Antibody Fv design against FAD assembly factor SdhE

The target was FAD assembly factor SdhE from Alphaproteobacteria: MTDDLEAARKRLSYRAHHRGTKEMDLILGPFADLFLPGYDATKLARFEAVLDQSDADLLSWVTGQSPLGQGADIELLGEVVAFAHKGLAK

The starting binder was an antibody Fv of 234 residues: VH: QVQLVESGGGVVQPGRSLRLSCAASGFTFSNYEMHWVRQAPGKGLEWVALIFQNGGLKYYADSVKGRFTISRDNSKNTVYLQVNTLRAEDTALYYCARLTFDIGTGLINIFEYWGQGTLVTVSS VL: QSVLTQPPSVSAAPGQMVTISCSGSSSNIGRFYVSWYQHLPGTAPKLLIYDNDERPSGIPDRFSGSKSGTSVTLGITGLQTGDEADYYCGTGALPGGFYVFGGGTKLTVL

Folding the sequences together gives this model.
């Protein structure tokens, strides 16, 4: 149970750090590092669904070019967007 | 030219409420996250609240959680702050500000445009 | 009391130089870009520096910013009487809240 949860955290952290675009690596990677250790299985599954979105869609939401969608996990996606808007330094 | 004009401030007794408004012009309002920042007399700036572009996500400073509600009407280019259960420490000049975010140019996490503020005075 | 610590005041004569420090932690300055704001009495705050050390259009190069670890510094050279203002650092923060300002520094030009 706990080992399965930790394995999921490591898998999702890897996915967050290894996107197809530099911009999304710089947002999702640090987000995962900070928040995934505190997530339970339900919230890890919600985060996996965020990671399943395309980088183009994610970036459009982060930049405000598209409003957050009705069918997405607006709460968790909004947490990712709010995190990006705090101004992560390189 | 970007303009933000706050209104709705005034003198009120403790425990009362006010609705602050911020009218925006000179930009596509629905594309921007909007914020409230306040300054109490003789004090520094304090971030108060934000609202995302479509109104779907809101965050508040701990000092105002449960008492203040931010909202927006994109058809009227206006952001609102409902300030309830007012206390003496809520006395401040309330600014609205537009957050500028552009990851490609490095314009991140900045309040580039501010209004002139609307004064709320809570006195008995 | 502010999460970001600034000196309450600094002063210098016209033509001279001052620096204004802003100290935070790994949960704010150490992680997020820092901006500086100039606040002249009776006006709206004005963005002076963003991304630690960049100037918006219209800000003269006698204003500069730098970052070292969890601290940032605003430098002002060639001081003018019109620079007399309050100066605030601001940045993102973790956890609770979204954004924090320093307590502010009053610059007096003597």
């Amino acid at each position: 149970m706990t080992d399965d949860l930790e394995a999921a955290r490591k898998r999702l952290s890897y996915r967050a750090h290894h996107r197809g675009t530099k911009e999304m690596d710089l947002i999702l990677g640090p987000f995962a590092d900070l928040f995934l250790p505190g997530y339970d299985a339900t919230k890890l599954a919600r985060f996996e669904a965020v990671l399943d979105q395309s980088d183009a869609d994610l970036l459009s939401w982060v930049t405000g070019q598209s409003p957050l969608g009705q069918g997405a996990d607006i709460e968790l996606l909004g947490e990712v967007v709010a995190f990006a808007h705090k101004g992560l330094a390189k | 030219q970007v303009q933000l004009v706050e209104s709705g401030g005034g003198v009120v007794q403790p425990g009362r409420s006010l609705r602050l408004s911020c009218a925006a012009s000179g930009f596509t309002f629905s594309n921007y996250e909007m914020h409230w920042v306040r300054q109490a007399p003789g004090k520094g700036l304090e971030w108060v609240a934000l609202i995302f572009q479509n109104g779907g996500l809101k965050y508040y400073a701990d000092s105002v959680k449960g008492r203040f509600t931010i909202s927006r009407d994109n058809s009227k280019n206006t952001v609102y702050l409902q300030v309830n259960t007012l206390r003496a420490e809520d006395t401040a000049l309330y600014y609205c500000a537009r957050l500028t975010f552009d990851i490609g140019t490095g314009l991140i996490n900045i309040f580039e445009y501010w209004g002139q503020g609307t004064l709320v005075t809570v006195s008995s | 009391q502010s999460v970001l610590t600034q000196p309450p005041s600094v002063s210098a004569a016209p033509g001279q130089m001052v620096t204004i420090s802003c100290s935070g932690s790994s949960s704010n300055i150490g992680r997020f870009y820092v901006s500086w704001y100039q606040h002249l009495p009776g006006t709206a705050p004005k963005l002076l520096i963003y991304d630690n050390d960049e100037r918006p259009s219209g800000i003269p190069d006698r204003f500069s910013g730098s970052k070292s670890g969890t601290s940032v510094t605003l430098g002002i050279t060639g001081l003018q009487t019109g620079d007399e203002a309050d100066y605030y650092c601001g940045t993102g923060a973790l956890p609770g809240g979204f954004y924090v300002f320093g307590g502010g520094t009053k610059l007096t030009v003597l």

Numbering runs sequentially along each chain. Binder residues are marked HC for the heavy chain or LC for the light chain, and unmarked residues belong to SdhE. All structures were computed, and the effect of each replacement was inferred from the predicted interface, without any measurement.

The site centred on the last helix of SdhE, G78 to K86, and the tail that followed it, G87 to K90. In the starting model, CDR-H2 lay against G78, V81 and A82, while HC E33, HC L99, HC F101 and LC F98 surrounded H85. CDR-L1 formed backbone hydrogen bonds with the tail and touched L34, and CDR-H3 reached across to E23, I27, V62 and T63. Each mutant was built on the best design so far, called the parent sequence.

The first mutant combined LC F32Q, LC G92E and LC L94A, and the prediction was a greatly impaired binder. In the parent sequence, LC F32 rested on K86, G87 and L88, LC G92 grazed K86, and LC L94 met L34. The mutant could not be placed reliably on the target. Losing hydrophobic surface or crowding a glycine site could have been responsible, but the effects could not be separated.

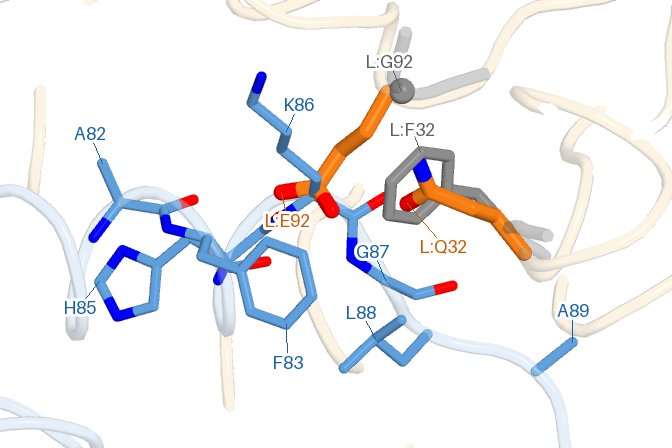
LC F32Q and LC G92E are overlaid on the parent pose near target K86, G87 and L88, with old side chains gray, new ones orange and target residues blue. Here and below, any dashes link polar atoms that lie close in one sampled model; the text goes by what most predictions agree on, which may be fewer bonds.

Against the parent sequence, LC Y33F with LC F98Q was predicted to give a far poorer binder. LC Y33 had made a backbone hydrogen bond to G87 and leaned on L88 and A89, while LC F98 had covered H85 and K86. No dependable pose emerged. Exchanging an aromatic ring for a flexible amide was the larger chemical change, although neither replacement was tested alone.

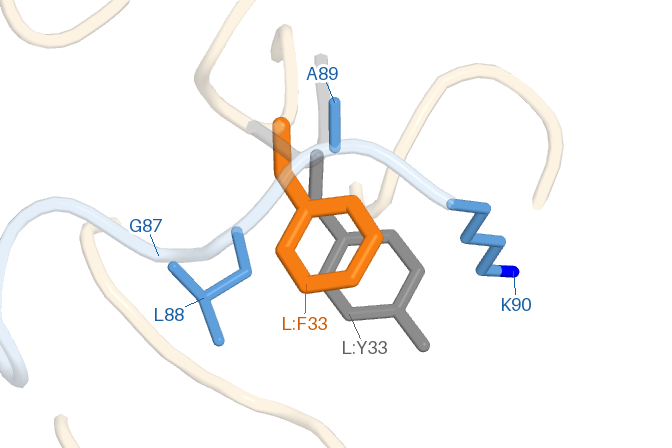
LC Y33F is shown beside target G87, L88, A89 and K90.

The mutant carrying HC E33P and HC N109S was predicted to bind more tightly than the parent sequence. Proline replaced the glutamate's hydrogen bond to H85 with a packing contact. The asparagine had touched K86 and G87 and bonded to the K86 backbone, whereas the shorter serine bonded to the backbone of H85. Contact with G87 also passed from HC I108 to HC L107. Together the replacements may have improved the fit around H85, and both were carried forward.

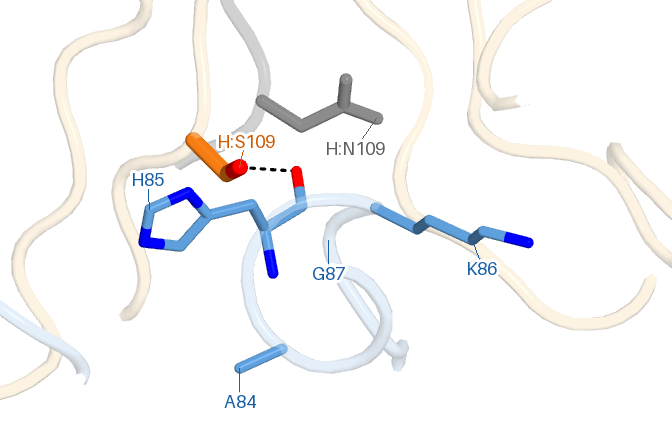
HC N109S is shown with target A84, H85, K86 and G87.

For HC F52Y, LC R31Q and LC G97S together, the computed verdict was an equivalent binder. The tyrosine kept V81 and A82, gave up G78 and added a hydrogen bond to H85. The glutamine preserved the arginine's contacts with L34, L88 and the A89 backbone, and the serine, like the glycine, only brushed K86. The new hydrogen bond brought no evident net gain in this combination, and the parent sequence was retained.

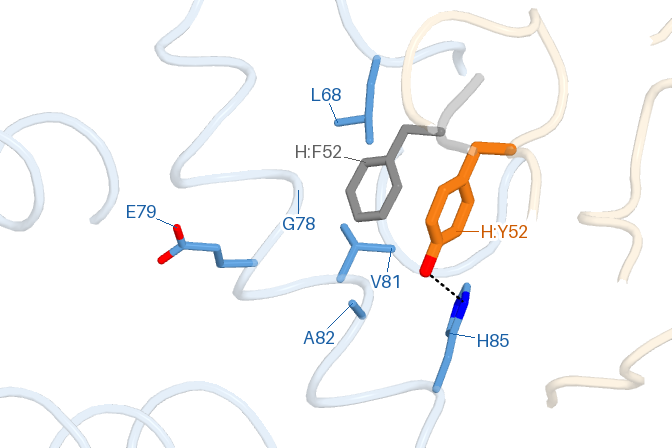
HC F52Y is shown with target G78, V81, A82 and H85.

Compared with the parent sequence, HC L99V was predicted to make a much poorer binder. Leucine had pressed against H85, but valine held no consistent target contact. HC F101 also lost V62 and A84, and HC I103 lost E23. Shortening this side chain apparently unsettled other parts of CDR-H3.

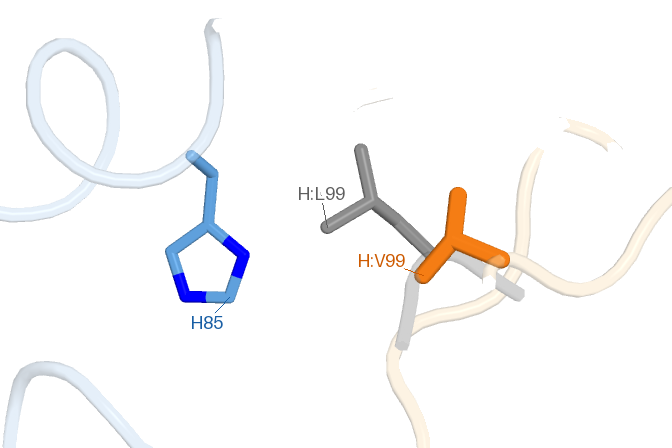
HC L99V is shown beside target H85.

The LC R31A mutant was expected to bind less tightly than the parent sequence. The backbone hydrogen bond to A89 survived, but packing against L34 and L88 disappeared. Arginine carries a nonpolar stretch before its charged tip, and that stretch probably offered the two leucines a surface that alanine was too short to supply.

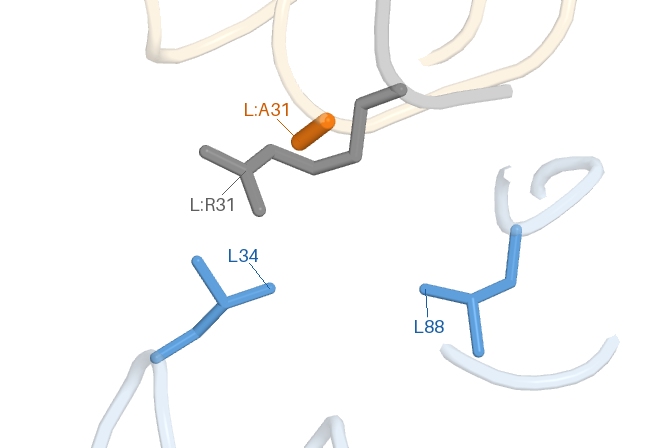
LC R31A is shown with target L34 and L88.

For LC R31K with LC F98W, the prediction was a severely impaired binder. The arginine had contacted L34, L88 and A89, and the phenylalanine had sat against A82, H85 and K86. The mutant's pose was too uncertain to assign new contacts. Since lysine preserves charge and much of the length, the bulky tryptophan was a plausible but unproven cause.

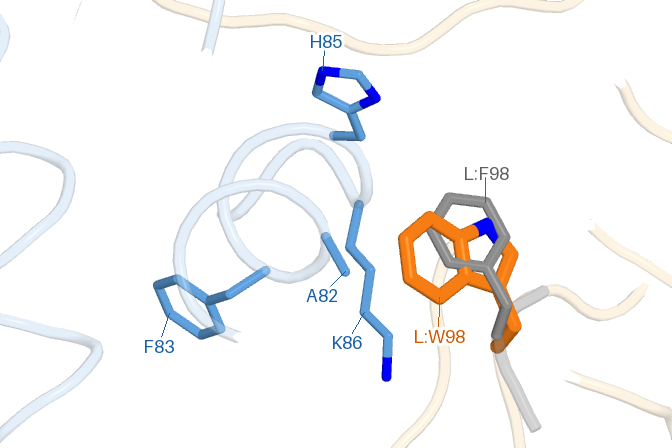
LC F98W is shown with target A82, F83, H85 and K86.

Against the parent sequence, LC A93D was predicted to leave binding essentially unchanged. Both residues hydrogen-bonded to K86 through their own backbone, which may explain why the side chain mattered little. The replacement was not kept.

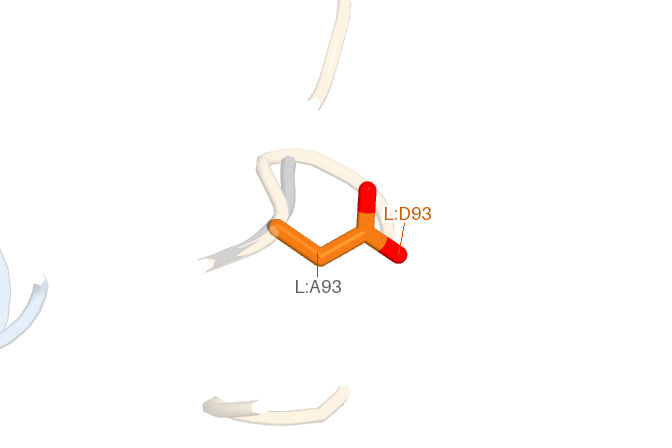
LC A93D is shown with no target residue near enough to be drawn.

The LC Y33M mutant was predicted to bind more tightly than the parent sequence. Methionine retained the backbone hydrogen bond to G87, and its packing shifted from L88 and A89 to G87 and A89. Elsewhere, HC L107 moved from G87 onto L26 and I27. A flexible side chain may have followed the tail better than a rigid ring, while letting CDR-H3 settle on that hydrophobic patch. LC Y33M joined the parent sequence.

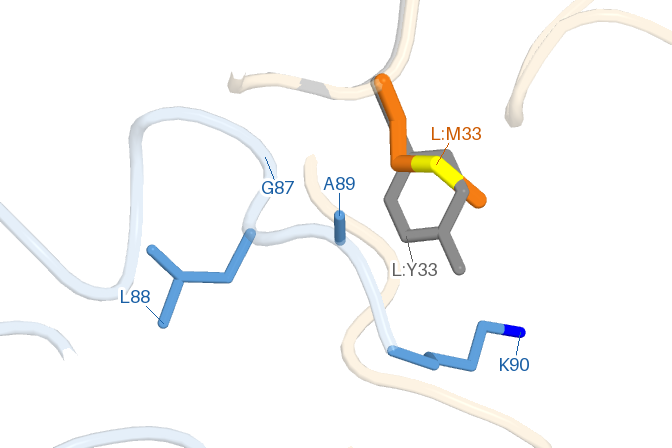
LC Y33M is shown along target G87, L88, A89 and K90.

For LC F98Y, the modelled verdict was a greatly impaired binder. Phenylalanine had contacted H85 and K86, whereas tyrosine contacted A82 and K86. The only addition was a hydroxyl, which suggested that the space beside H85 could not accept extra length or polarity. That reading also fitted the earlier mutants containing glutamine or tryptophan here.

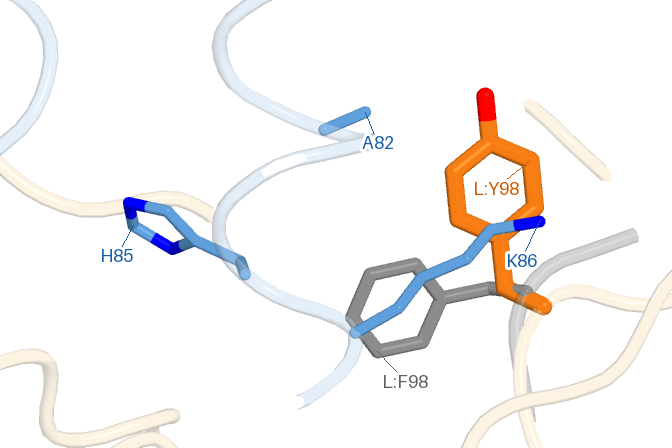
LC F98Y is shown with target A82, H85 and K86.

Relative to the parent sequence, HC L57G with HC I103L was predicted to give a far poorer binder. Glycine lost the leucine's contact with G78, and HC L103 kept E23 and T63 but no longer reached L59. Reduced packing and a more flexible CDR-H2 were both possible causes, and the blame could not be divided.

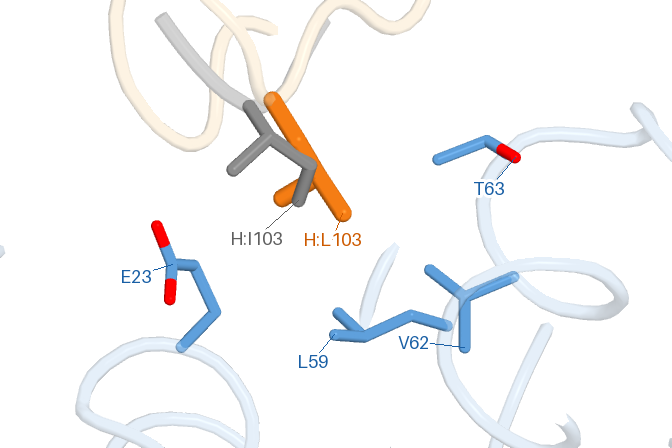
HC I103L is shown with target E23, L59, V62 and T63.

The HC G106K mutant was computed to bind less tightly than the parent sequence. Glycine had scarcely met K90, while lysine placed a second positive charge near it. Repulsion was a likely cost, and HC L107 also came away from L26 and I27.

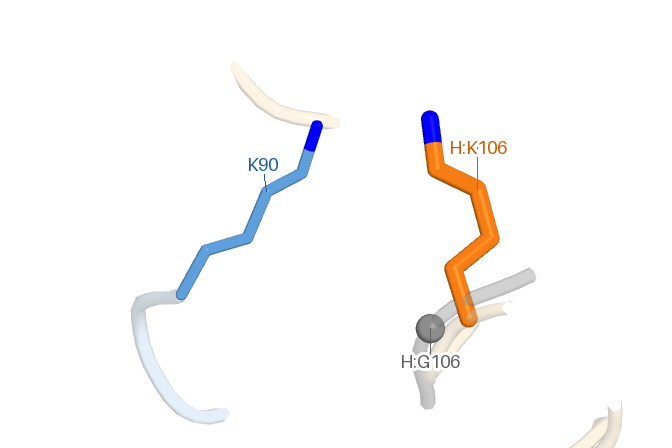
HC G106K is shown beside target K90.

For HC L50I, HC T105R and LC R31I together, the prediction was an improved binder. Neither residue at HC position 50 engaged the target consistently, and HC R105 lost the threonine's marginal contact with K90. LC I31 maintained packing on L34, showing that this contact did not need a charge. Elsewhere, HC F52 gained H85, HC L57 gained V81, and HC Q53 bonded to the T63 backbone. Contacts at the replaced positions did not explain the improvement, which may have been indirect. All three replacements were carried forward.

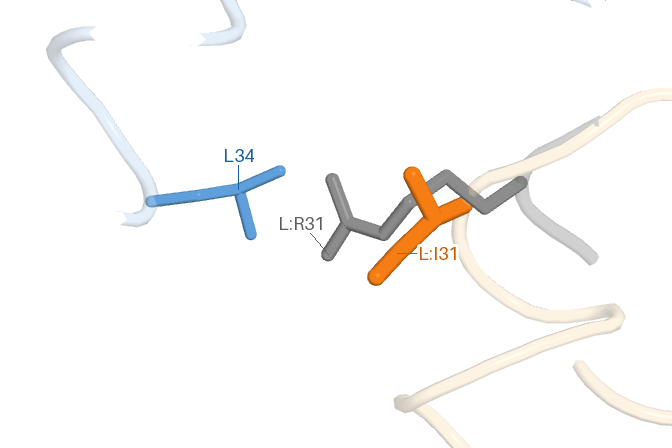
LC R31I is shown beside target L34.

Against the parent sequence, HC F52H was predicted to leave a poorer binder. Phenylalanine had spanned V81, A82 and H85, but histidine touched only G78 and A82, and the hydrogen bond from HC Q53 to T63 was lost. A smaller, more polar ring probably covered this helix face less well, consistent with the earlier tolerance of tyrosine.

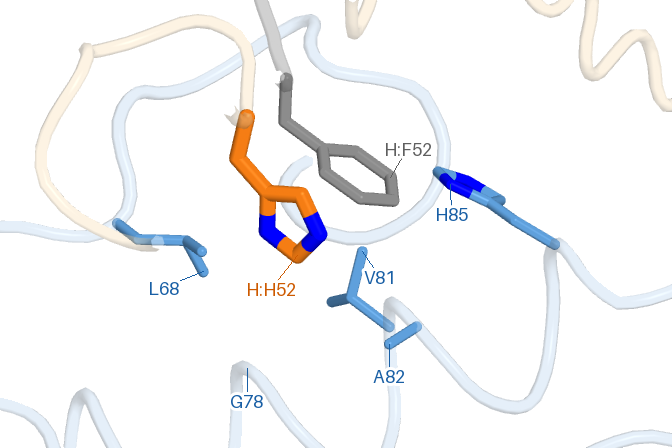
HC F52H is shown with target G78, V81, A82 and H85.

The HC L99I mutant was expected to bind less tightly than the parent sequence. Isoleucine only skimmed H85, where leucine had packed, and the backbones of HC G106 and HC L107 lost hydrogen bonds to K90. Like valine, isoleucine branches close to the backbone, so reach and shape seemed to matter beyond hydrophobicity alone.

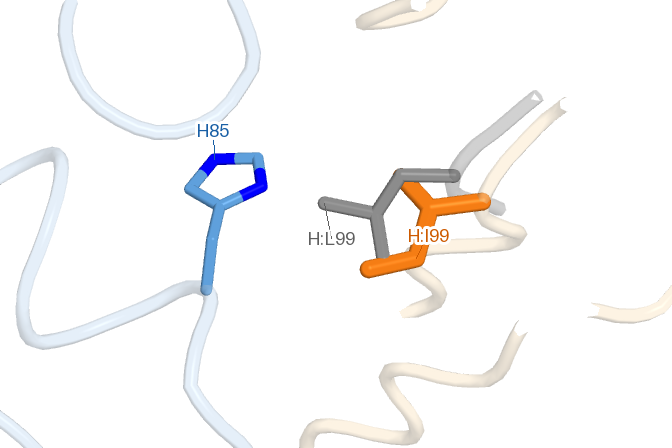
HC L99I is shown beside target H85.

For HC F52L with HC L99F, the computed verdict was an impaired binder. HC L52 touched only G78 in place of V81, A82 and H85, while HC F99 preserved the contact with H85. This pointed toward the missing CDR-H2 ring, although a cost from the larger HC F99 could not be excluded.

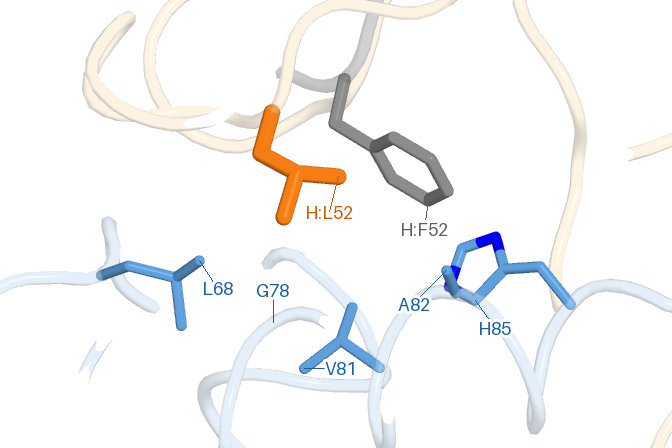
HC F52L is shown with target G78, V81, A82 and H85.

The best design overall carried HC E33P, HC L50I, HC T105R, HC N109S, LC R31I and LC Y33M. It was predicted to bind far better than the starting Fv, and its interface was modelled with confidence.

Its sequence was: VH: QVQLVESGGGVVQPGRSLRLSCAASGFTFSNYPMHWVRQAPGKGLEWVAIIFQNGGLKYYADSVKGRFTISRDNSKNTVYLQVNTLRAEDTALYYCARLTFDIGRGLISIFEYWGQGTLVTVSS VL: QSVLTQPPSVSAAPGQMVTISCSGSSSNIGIFMVSWYQHLPGTAPKLLIYDNDERPSGIPDRFSGSKSGTSVTLGITGLQTGDEADYYCGTGALPGGFYVFGGGTKLTVL

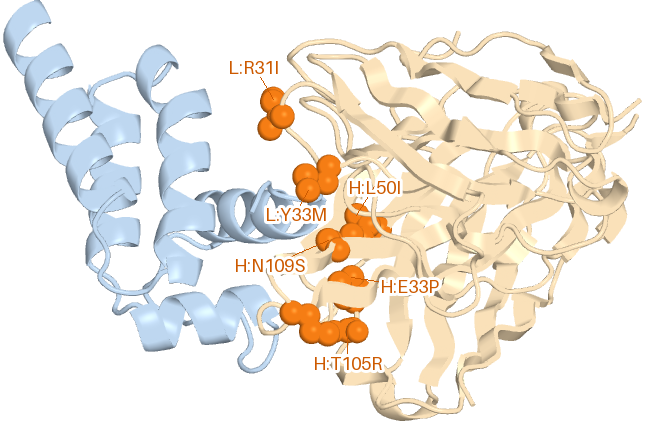
The whole final complex is shown with the target pale blue, the binder pale orange and the side chains that differ from the start as orange spheres.

The predictions favored a closely fitted, largely nonpolar enclosure around target H85, with leucine at HC position 99 and phenylalanine at LC position 98. Proline at HC position 33 and serine at HC position 109 were favored as a pair. The helix face from G78 to A82 appeared to suit a phenyl ring at HC position 52, with HC L57 alongside. In CDR-L1, the models preferred enough nonpolar side chain at LC position 31 to reach L34, and methionine at LC position 33 against the tail. LC F32, HC F101, HC I103 and HC L107 supplied further packing, and LC D51 formed a salt bridge with K90, though none was varied alone. The predictions argued against β-branched residues at HC position 99, larger or more polar ones at LC position 98, smaller ones at HC position 52, alanine at LC position 31, and a positive charge at HC position 106 facing K90.